The target is an acyl carrier protein from Bacillota, a small helical protein of the kind that carries growing acyl chains between enzymes. The site is a mostly helical surface where a hydrophobic patch lies among acidic side chains. The binder is a nanobody, numbered sequentially along its chain rather than by an antibody scheme.

Target sequence: MDKLLEILQEVNETVDYTKEEHLIDKGILDSLAILALVTEIENEFDIEISPINLVPANFNSMESLMAMINQIKEEQ

Starting nanobody: QVQLVETGGGSVQAGDSLTLSCAASERIISTWVIGWYRQVPGKEREPVAALNPSTGLTNYADSVEGRFTISRDNAKNTMYLRMSSLKPEDTAVYYCAALEFSRGSGMRYYWGQGTQVTVSS

Predicted structure:
Amino acid sequence: MDKLLEILQEVNETVDYTKEEHLIDKGILDSLAILALVTEIENEFDIEISPINLVPANFNSMESLMAMINQIKEEQ
Amino acid sequence: QVQLVETGGGSVQAGDSLTLSCAASERIISTWVIGWYRQVPGKEREPVAALNPSTGLTNYADSVEGRFTISRDNAKNTMYLRMSSLKPEDTAVYYCAALEFSRGSGMRYYWGQGTQVTVSS
């Protein structure tokens, strides 16, 4: 969790990621940012994020992102 | 400084194809997330297509999926947007973009100057 927060703060340090649930819907993460975030997450957590995981439900909040990461780690 | 220069814009008829090019001044096409945005006067700039060269992942706006293809040529340090089955609603200024994202320095967008695409019915 702390590592994910550090990564997200590099995107936009003014956002409260413990409360924000509309990162995509509010434009905090756009298409390019999502793809860049994937690279940083893959490197940090040593996972491979497949295209089927690139959906708004997984990226709209830090909690959803962490849940996606944990699920992928269990499947690998 | 990274500079991006679009070419290939113009006026075409509905149903036509057009390919946009974006040349980068530094060798970043193989490593940075790259993409295309477009802007209709009076509206916000919107994403059209994106490519992560490290993962191979792509993303397209729903309105262009199946019609537009983002690609790159690492040797020429150039990215492309192939647009087919063009519609009048595709009329916009198209911008290429590259995204530098690194720990410690944050996220930075680099933009081209824009190229006009006009599709007549």

All structures and outcomes here are computed, not measured. Each design makes one or more swaps in the nanobody and is compared with the parent sequence, the best one so far. At the outset, CDR1 and CDR2 lie against the target around L32 and L35, framework Y37 hydrogen-bonds to target D30, and CDR3 stretches from there toward target E6 and E10.

The first design is V33→A + G106→P. Binder V33, in CDR1, rests against target L32, L35 and A36, while G106 in CDR3 makes a backbone hydrogen bond to target E10. The pair is computed to be favorable and becomes the parent sequence. The alanine still reaches L32 and A36, the proline only grazes E10, and binder N59 now meets target S31. Proline may usefully stiffen the loop, but the two swaps cannot be separated.

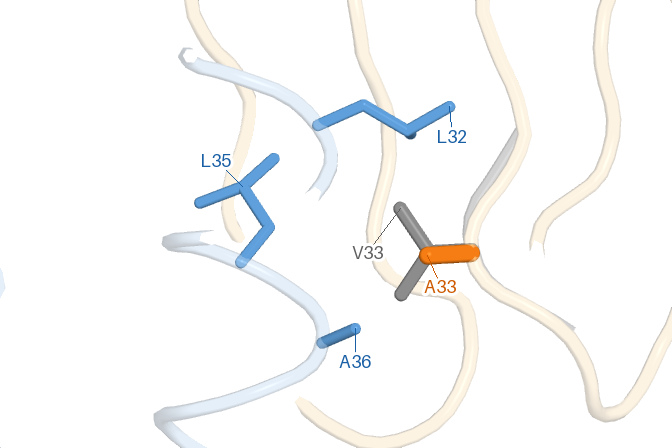
V33→A beside target L32, L35 and A36, with the old side chain in gray, the new one in orange and target residues in blue. Here and below, any dashes link polar atoms that lie close in one sampled model; only those that persist from model to model count as bonds in the text.

Next comes N59→Y + L99→F + S105→N + Y109→D. In CDR2, N59 touches target S31. In CDR3, L99 covers target L32, A33 and A36, S105 brushes E10, and Y109 contacts L32 and hydrogen-bonds to D30. The result is computed to be strongly unfavorable, and no reliable pose emerges. An aspartate facing D30 could replace a hydrogen bond with repulsion, although the other swaps may contribute.

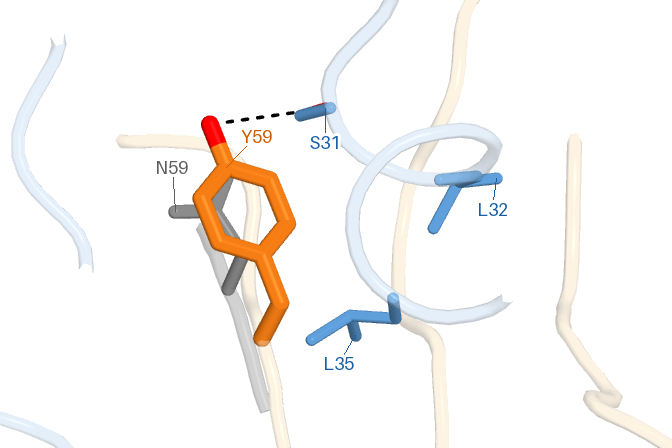
N59→Y with target S31, L32 and L35.

In L57→S + R103→V + G104→R + Y109→F, CDR2 residue L57 starts against target P51 and L54. R103 forms salt bridges with target E6, E10 and E44, the G104 backbone bonds to E10, and Y109 bonds to D30. This design is computed to be highly unfavorable, with no dependable placement on the target. It removes a hydrophobic side chain, a well-placed charge and a hydroxyl at once, and any of these losses could matter.

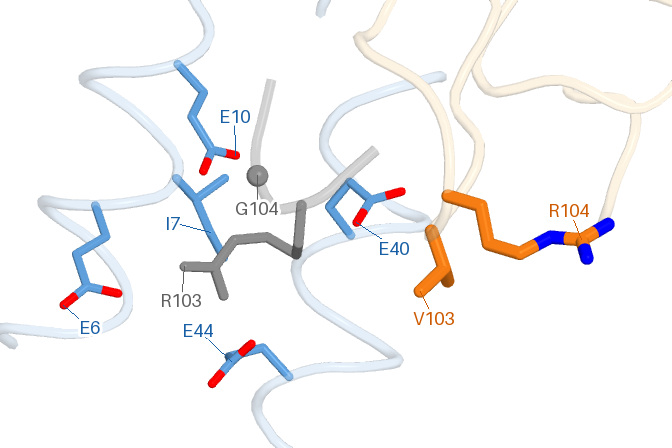
R103→V and G104→R, overlaid on the parent's pose, with target E6, I7, E10, E40 and E44.

The design F101→Y + S102→R + S105→K + M107→F lies wholly in CDR3. F101 contacts target E10, V11, A36, L37 and E40, and both serines sit at the fringe near E10. M107 touches target V11 and A33 and shares a backbone-to-backbone hydrogen bond with E10. The combination is computed to be favorable, and all four swaps are carried forward. Y101 lies over A36, T39 and E40 and hydrogen-bonds to T39, while F107 keeps the backbone bond and spreads across target E10, V11, A33 and A36. The rings may fill this surface better, and R102 and K105, though hardly in contact, may complement its negative charge.

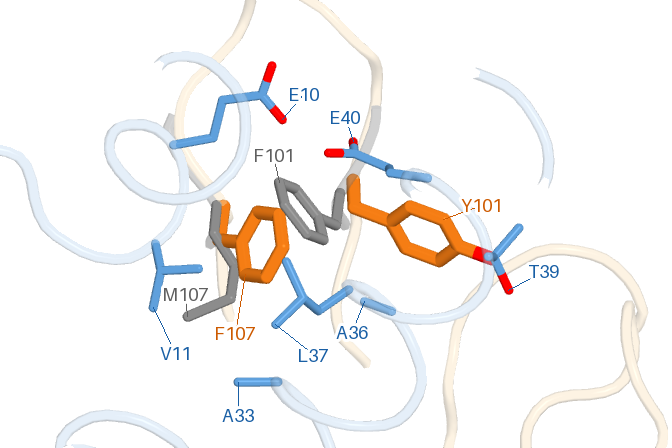
F101→Y and M107→F with target E10, V11, A33, A36, L37, T39 and E40.

Y101→N + R103→F replaces the ring over target A36, T39 and E40 and the arginine that pairs with E6, E10 and E44. Together the swaps are computed to be very unfavorable. N101 keeps A36 and hydrogen-bonds to E40 but loses T39, and F103 only skims the target. A neutral ring cannot form salt bridges, which probably explains at least part of the drop.

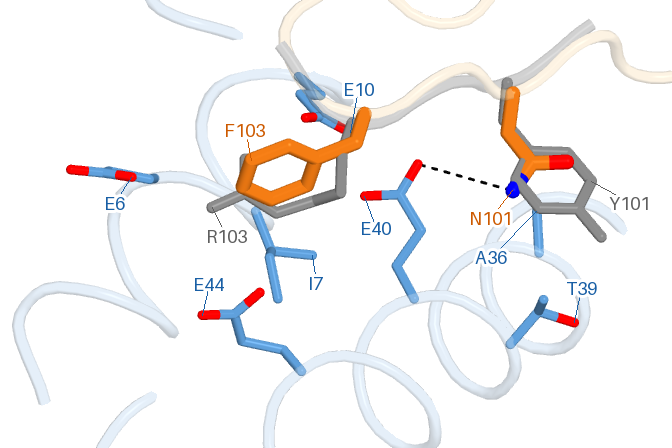
R103→F and Y101→N with target E6, I7, E10, A36, T39, E40 and E44.

K105→N alters a lysine that only brushes target E10. The swap is computed to be essentially neutral, so the parent sequence keeps K105. Asparagine is just as peripheral, suggesting that this charge adds little.

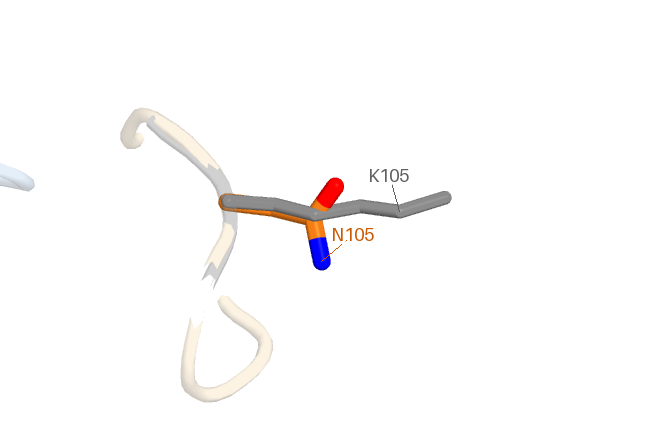
K105→N, with no target residue near enough to be drawn.

G35→V + Y101→F combines a CDR1 glycine at the edge of target L32 with the tyrosine that bonds to target T39. Here the change is computed to be strongly unfavorable, and the binder finds no convincing pose. Earlier parents docked with F101, so suspicion falls on the valine, whose branched side chain may not fit where glycine sits.

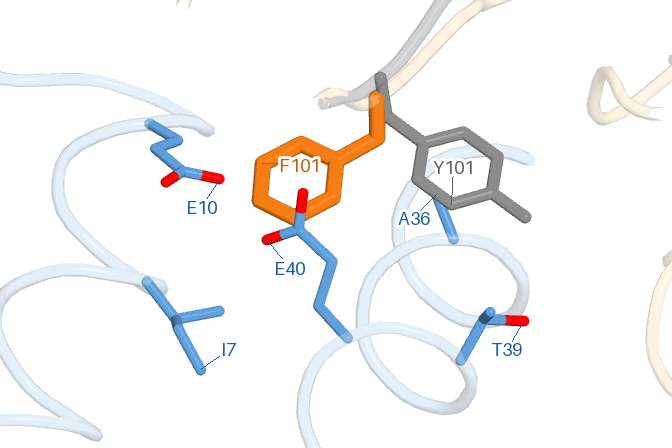
Y101→F, overlaid on the parent's pose, with target I7, E10, A36, T39 and E40.

E100→W changes a CDR3 residue that makes no consistent contact with the target. It is computed to be favorable, and W100 joins the parent sequence. The tryptophan makes no regular contact either, while binder A50 regains target L32 and binder L99 leaves target A36. These shifts do not explain the gain. Removing a negative charge near an acidic target could help, as could better support for the loop.

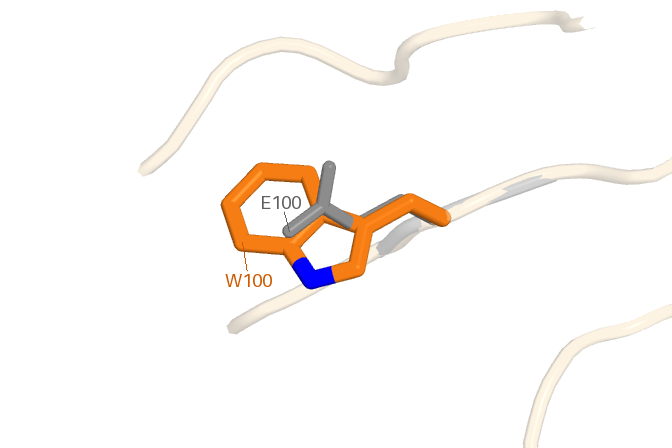
E100→W, with no target residue within drawing range.

Consider A50→P + N59→Y + G104→F + F107→Y. In CDR2, A50 touches target S31, L32 and L35, and N59 touches S31 and L35. G104 and F107 both bond to target E10 through their backbones, with the F107 ring against V11. The set is computed to be markedly unfavorable. P50 loses L32 and Y59 withdraws from the target, although both backbone bonds survive and Y107 adds hydrogen bonds to E40 and the L37 backbone. Those additions evidently fail to offset the costs, which may include poorer CDR2 packing or burial of the new hydroxyl.

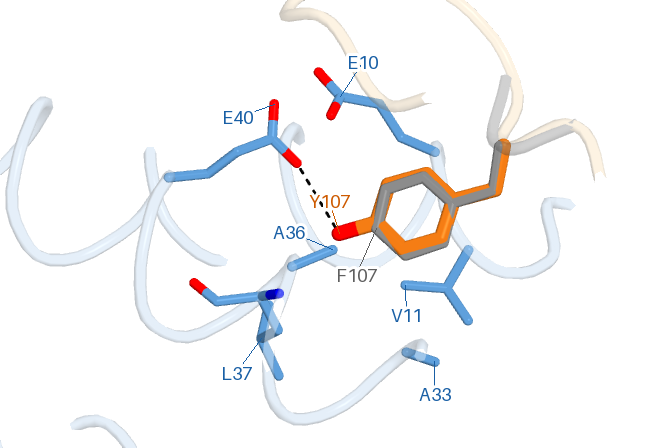
F107→Y with target E10, V11, A33, A36, L37 and E40.

Another design is I28→T + N52→L + L57→M + Y101→F. I28 in CDR1 lies off the interface, N52 in CDR2 hydrogen-bonds to target T39 and the L35 backbone, and L57 touches P51 and L54. Y101 still covers A36, T39 and E40, though its bond to T39 is absent in this parent. The net effect is computed to be about neutral, and none of the swaps is kept. L52 touches L35 without the hydrogen bonds, M57 meets L35, V38 and L54, and F101 matches the tyrosine's contacts. Unless gains and losses cancel, the polar groups at binder positions 52 and 101 are dispensable.

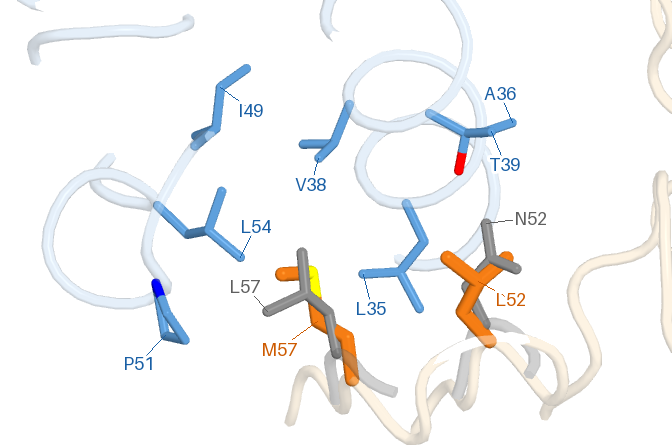
L57→M and N52→L with target L35, A36, V38, T39, I49, P51 and L54.

P106→S replaces the proline that grazes target E10. This single swap is computed to be strongly unfavorable. Serine has no lasting target contact, neighboring F107 loses both its backbone bond and its packing with E10, and Y101 slips off T39. Proline probably helps shape the loop so that its neighbors meet the target. It is not the only way to do so, since the starting design made that backbone bond with glycine here.

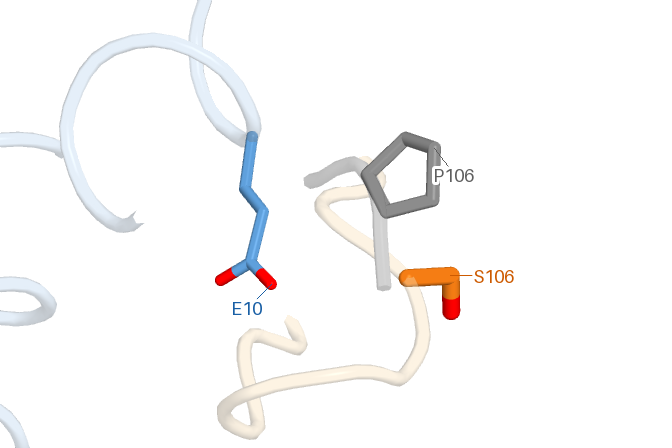
P106→S with target E10.

In Y101→H + K105→N, the tyrosine starts over target A36, T39 and E40, and the lysine at the margin of E10. The pair is computed to be unfavorable. H101 hydrogen-bonds to E10 and E40 but leaves A36 and T39, and R103 loses its backbone bond to E40. Because K105→N alone was neutral in an earlier parent, histidine is the likelier cause, perhaps because it covers the helix less well than a larger, less polar ring.

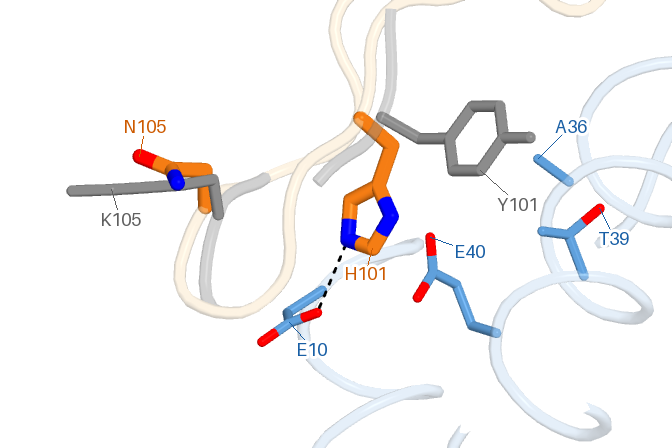
Y101→H and K105→N with target E10, A36, T39 and E40.

Y109→F removes only the hydroxyl from a residue that lies against target D30 and L32 and hydrogen-bonds to D30. The swap is computed to be severely unfavorable, leaving no trustworthy pose. With the ring unchanged, the bond to D30 appears to be an anchor. Its loss could also account for the earlier designs that altered Y109.

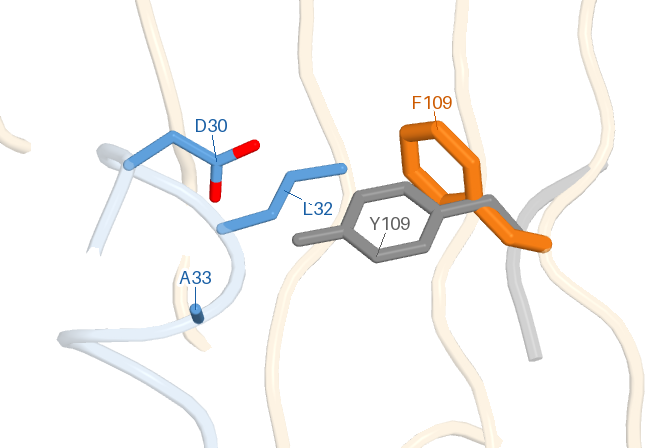
Y109→F, overlaid on the parent's pose, with target D30, L32 and A33.

The next design is I34→W + L57→V + Y101→V + R102→Y. I34 in CDR1 scarcely reaches target L32, L57 meets P51 and L54, Y101 spans A36, T39 and E40, and R102 brushes E10 and E40. These swaps are computed to be highly unfavorable, and the binder's position becomes uncertain. A bulky tryptophan might disturb the nanobody's own packing while the valines shorten its reach, but no single cause can be identified.

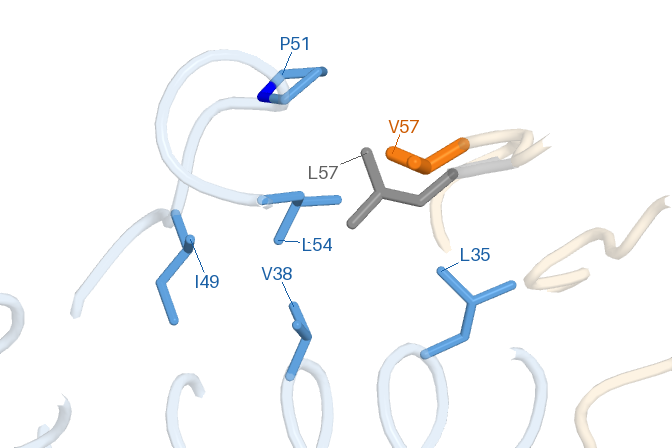
L57→V with target L35, V38, I49, P51 and L54.

G35→T + R103→N alters the glycine near target L32 and the arginine among target E6, E10 and E44. The outcome is computed to be very unfavorable, with no well-defined complex. Threonine is branched like the valine tried at position 35, and asparagine is too short and lacks the charge to stand in for arginine. Either could be responsible.

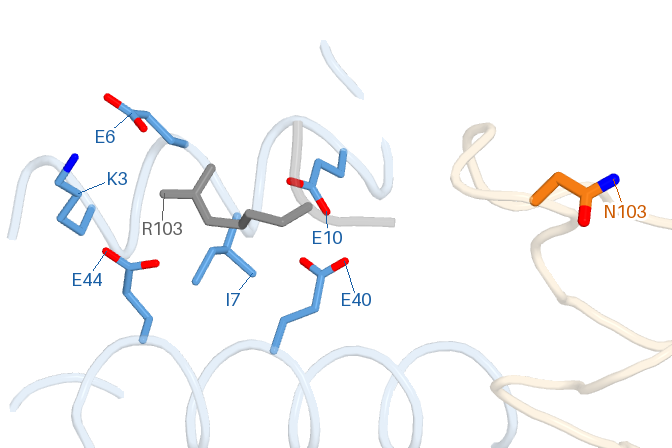
R103→N, overlaid on the parent's pose, with target K3, E6, I7, E10, E40 and E44.

In I34→N + Y101→V + R102→K + Y109→H, I34 and R102 are marginal contacts, Y101 covers target A36, T39 and E40, and Y109 engages D30 and L32. The design is computed to be strongly unfavorable. V101 retains only E40, H109 bonds to D30 without the tyrosine's packing, and R103 loses I7 and its backbone bond to E40. Preserving the D30 bond is therefore not enough, and the reduced packing is a plausible cause.

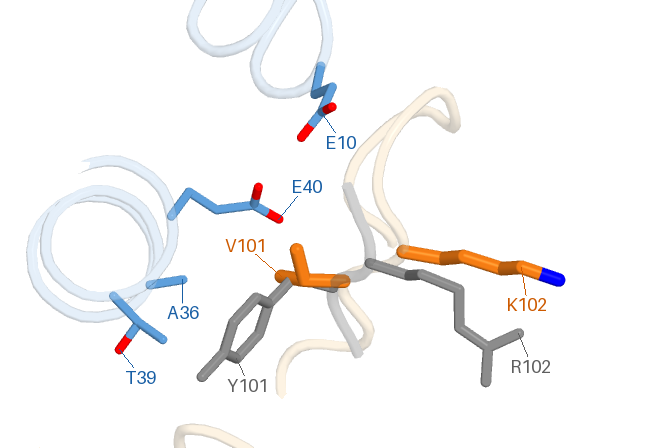
Y101→V and R102→K with target E10, A36, T39 and E40.

I34→A + L57→I + Y101→V + R103→K revisits the residue near target L32, the leucine on P51 and L54, the ring over A36, T39 and E40, and the arginine among the glutamates. Its effect is computed to be markedly unfavorable. I57 adds L35, but V101 again holds only E40, and K103 pairs with E44 alone. Arginine's broad guanidinium group seems better able than lysine to span the acidic cluster, though the other swaps cloud the comparison.

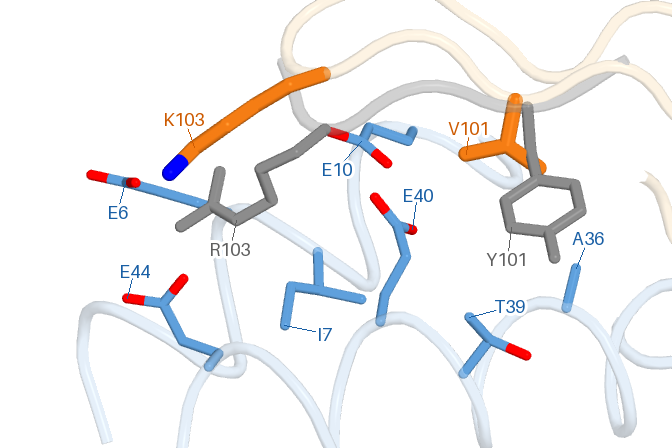
R103→K and Y101→V with target E6, I7, E10, A36, T39, E40 and E44.

L57→F + F107→Q changes the leucine against target P51 and L54 and the ring across target E10, V11, A33 and A36. The two are computed to be highly unfavorable. F57 preserves the leucine's contacts, whereas Q107 keeps the backbone bond to E10 but packs only against V11. Placing a polar amide on this largely hydrophobic patch is the more likely problem.

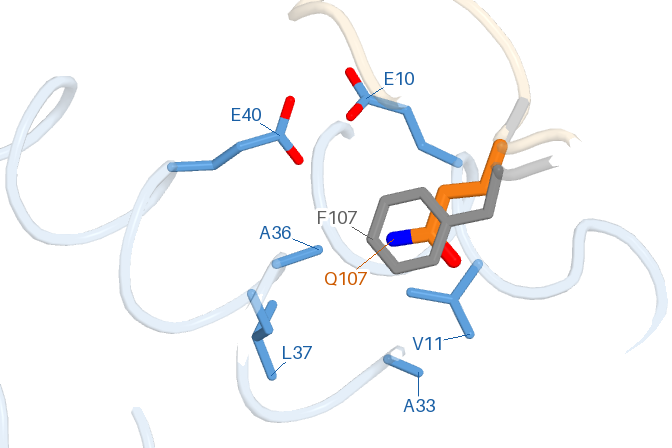
F107→Q with target E10, V11, A33, A36, L37 and E40.

The best design overall carries V33→A + E100→W + F101→Y + S102→R + S105→K + G106→P + M107→F. It is computed to be far more favorable than the starting nanobody, and its interface is predicted with confidence.

Final nanobody: QVQLVETGGGSVQAGDSLTLSCAASERIISTWAIGWYRQVPGKEREPVAALNPSTGLTNYADSVEGRFTISRDNAKNTMYLRMSSLKPEDTAVYYCAALWYRRGKPFRYYWGQGTQVTVSS

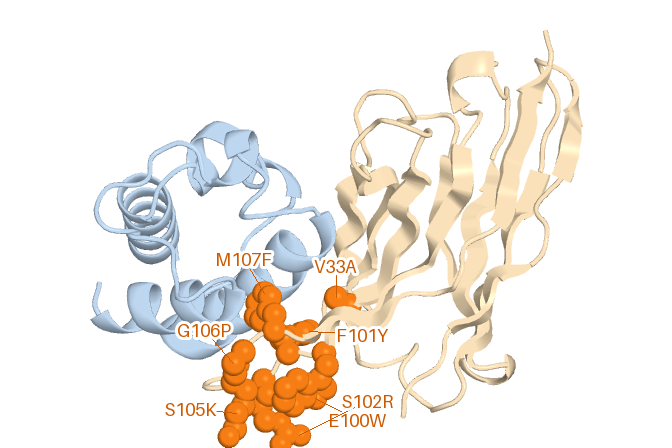
The whole final complex, with the target in pale blue, the binder in pale orange and the side chains that differ from the start as orange spheres.

The predictions favor a binder that covers this target's hydrophobic patch and supplies partners for the acidic residues around it. The clearest requirement is tyrosine at binder position 109, which joins binder Y37 in bonding to target D30 and covering L32. Arginine is preferred at 103 to span target E6, E10 and E44, with the backbones of binder residues 104 and 107 holding E10. Position 107 suits a hydrophobic side chain such as phenylalanine over target V11, A33 and A36, and position 101 suits tyrosine or phenylalanine over A36, T39 and E40. Proline is favored over serine at 106, and tryptophan over glutamate at 100, despite little or no direct contact. Binder A50, N52, N59 and L99 line the region around target L32 and L35, and L57 reaches P51 and L54, with positions 52, 57 and 105 appearing to allow some variation.

The predictions argue most firmly against removing the Y109 hydroxyl or putting serine at 106. On the weaker evidence of combined swaps, they also discourage replacing R103, using small or more polar side chains at 101, making 107 polar, and putting a branched residue in place of binder G35.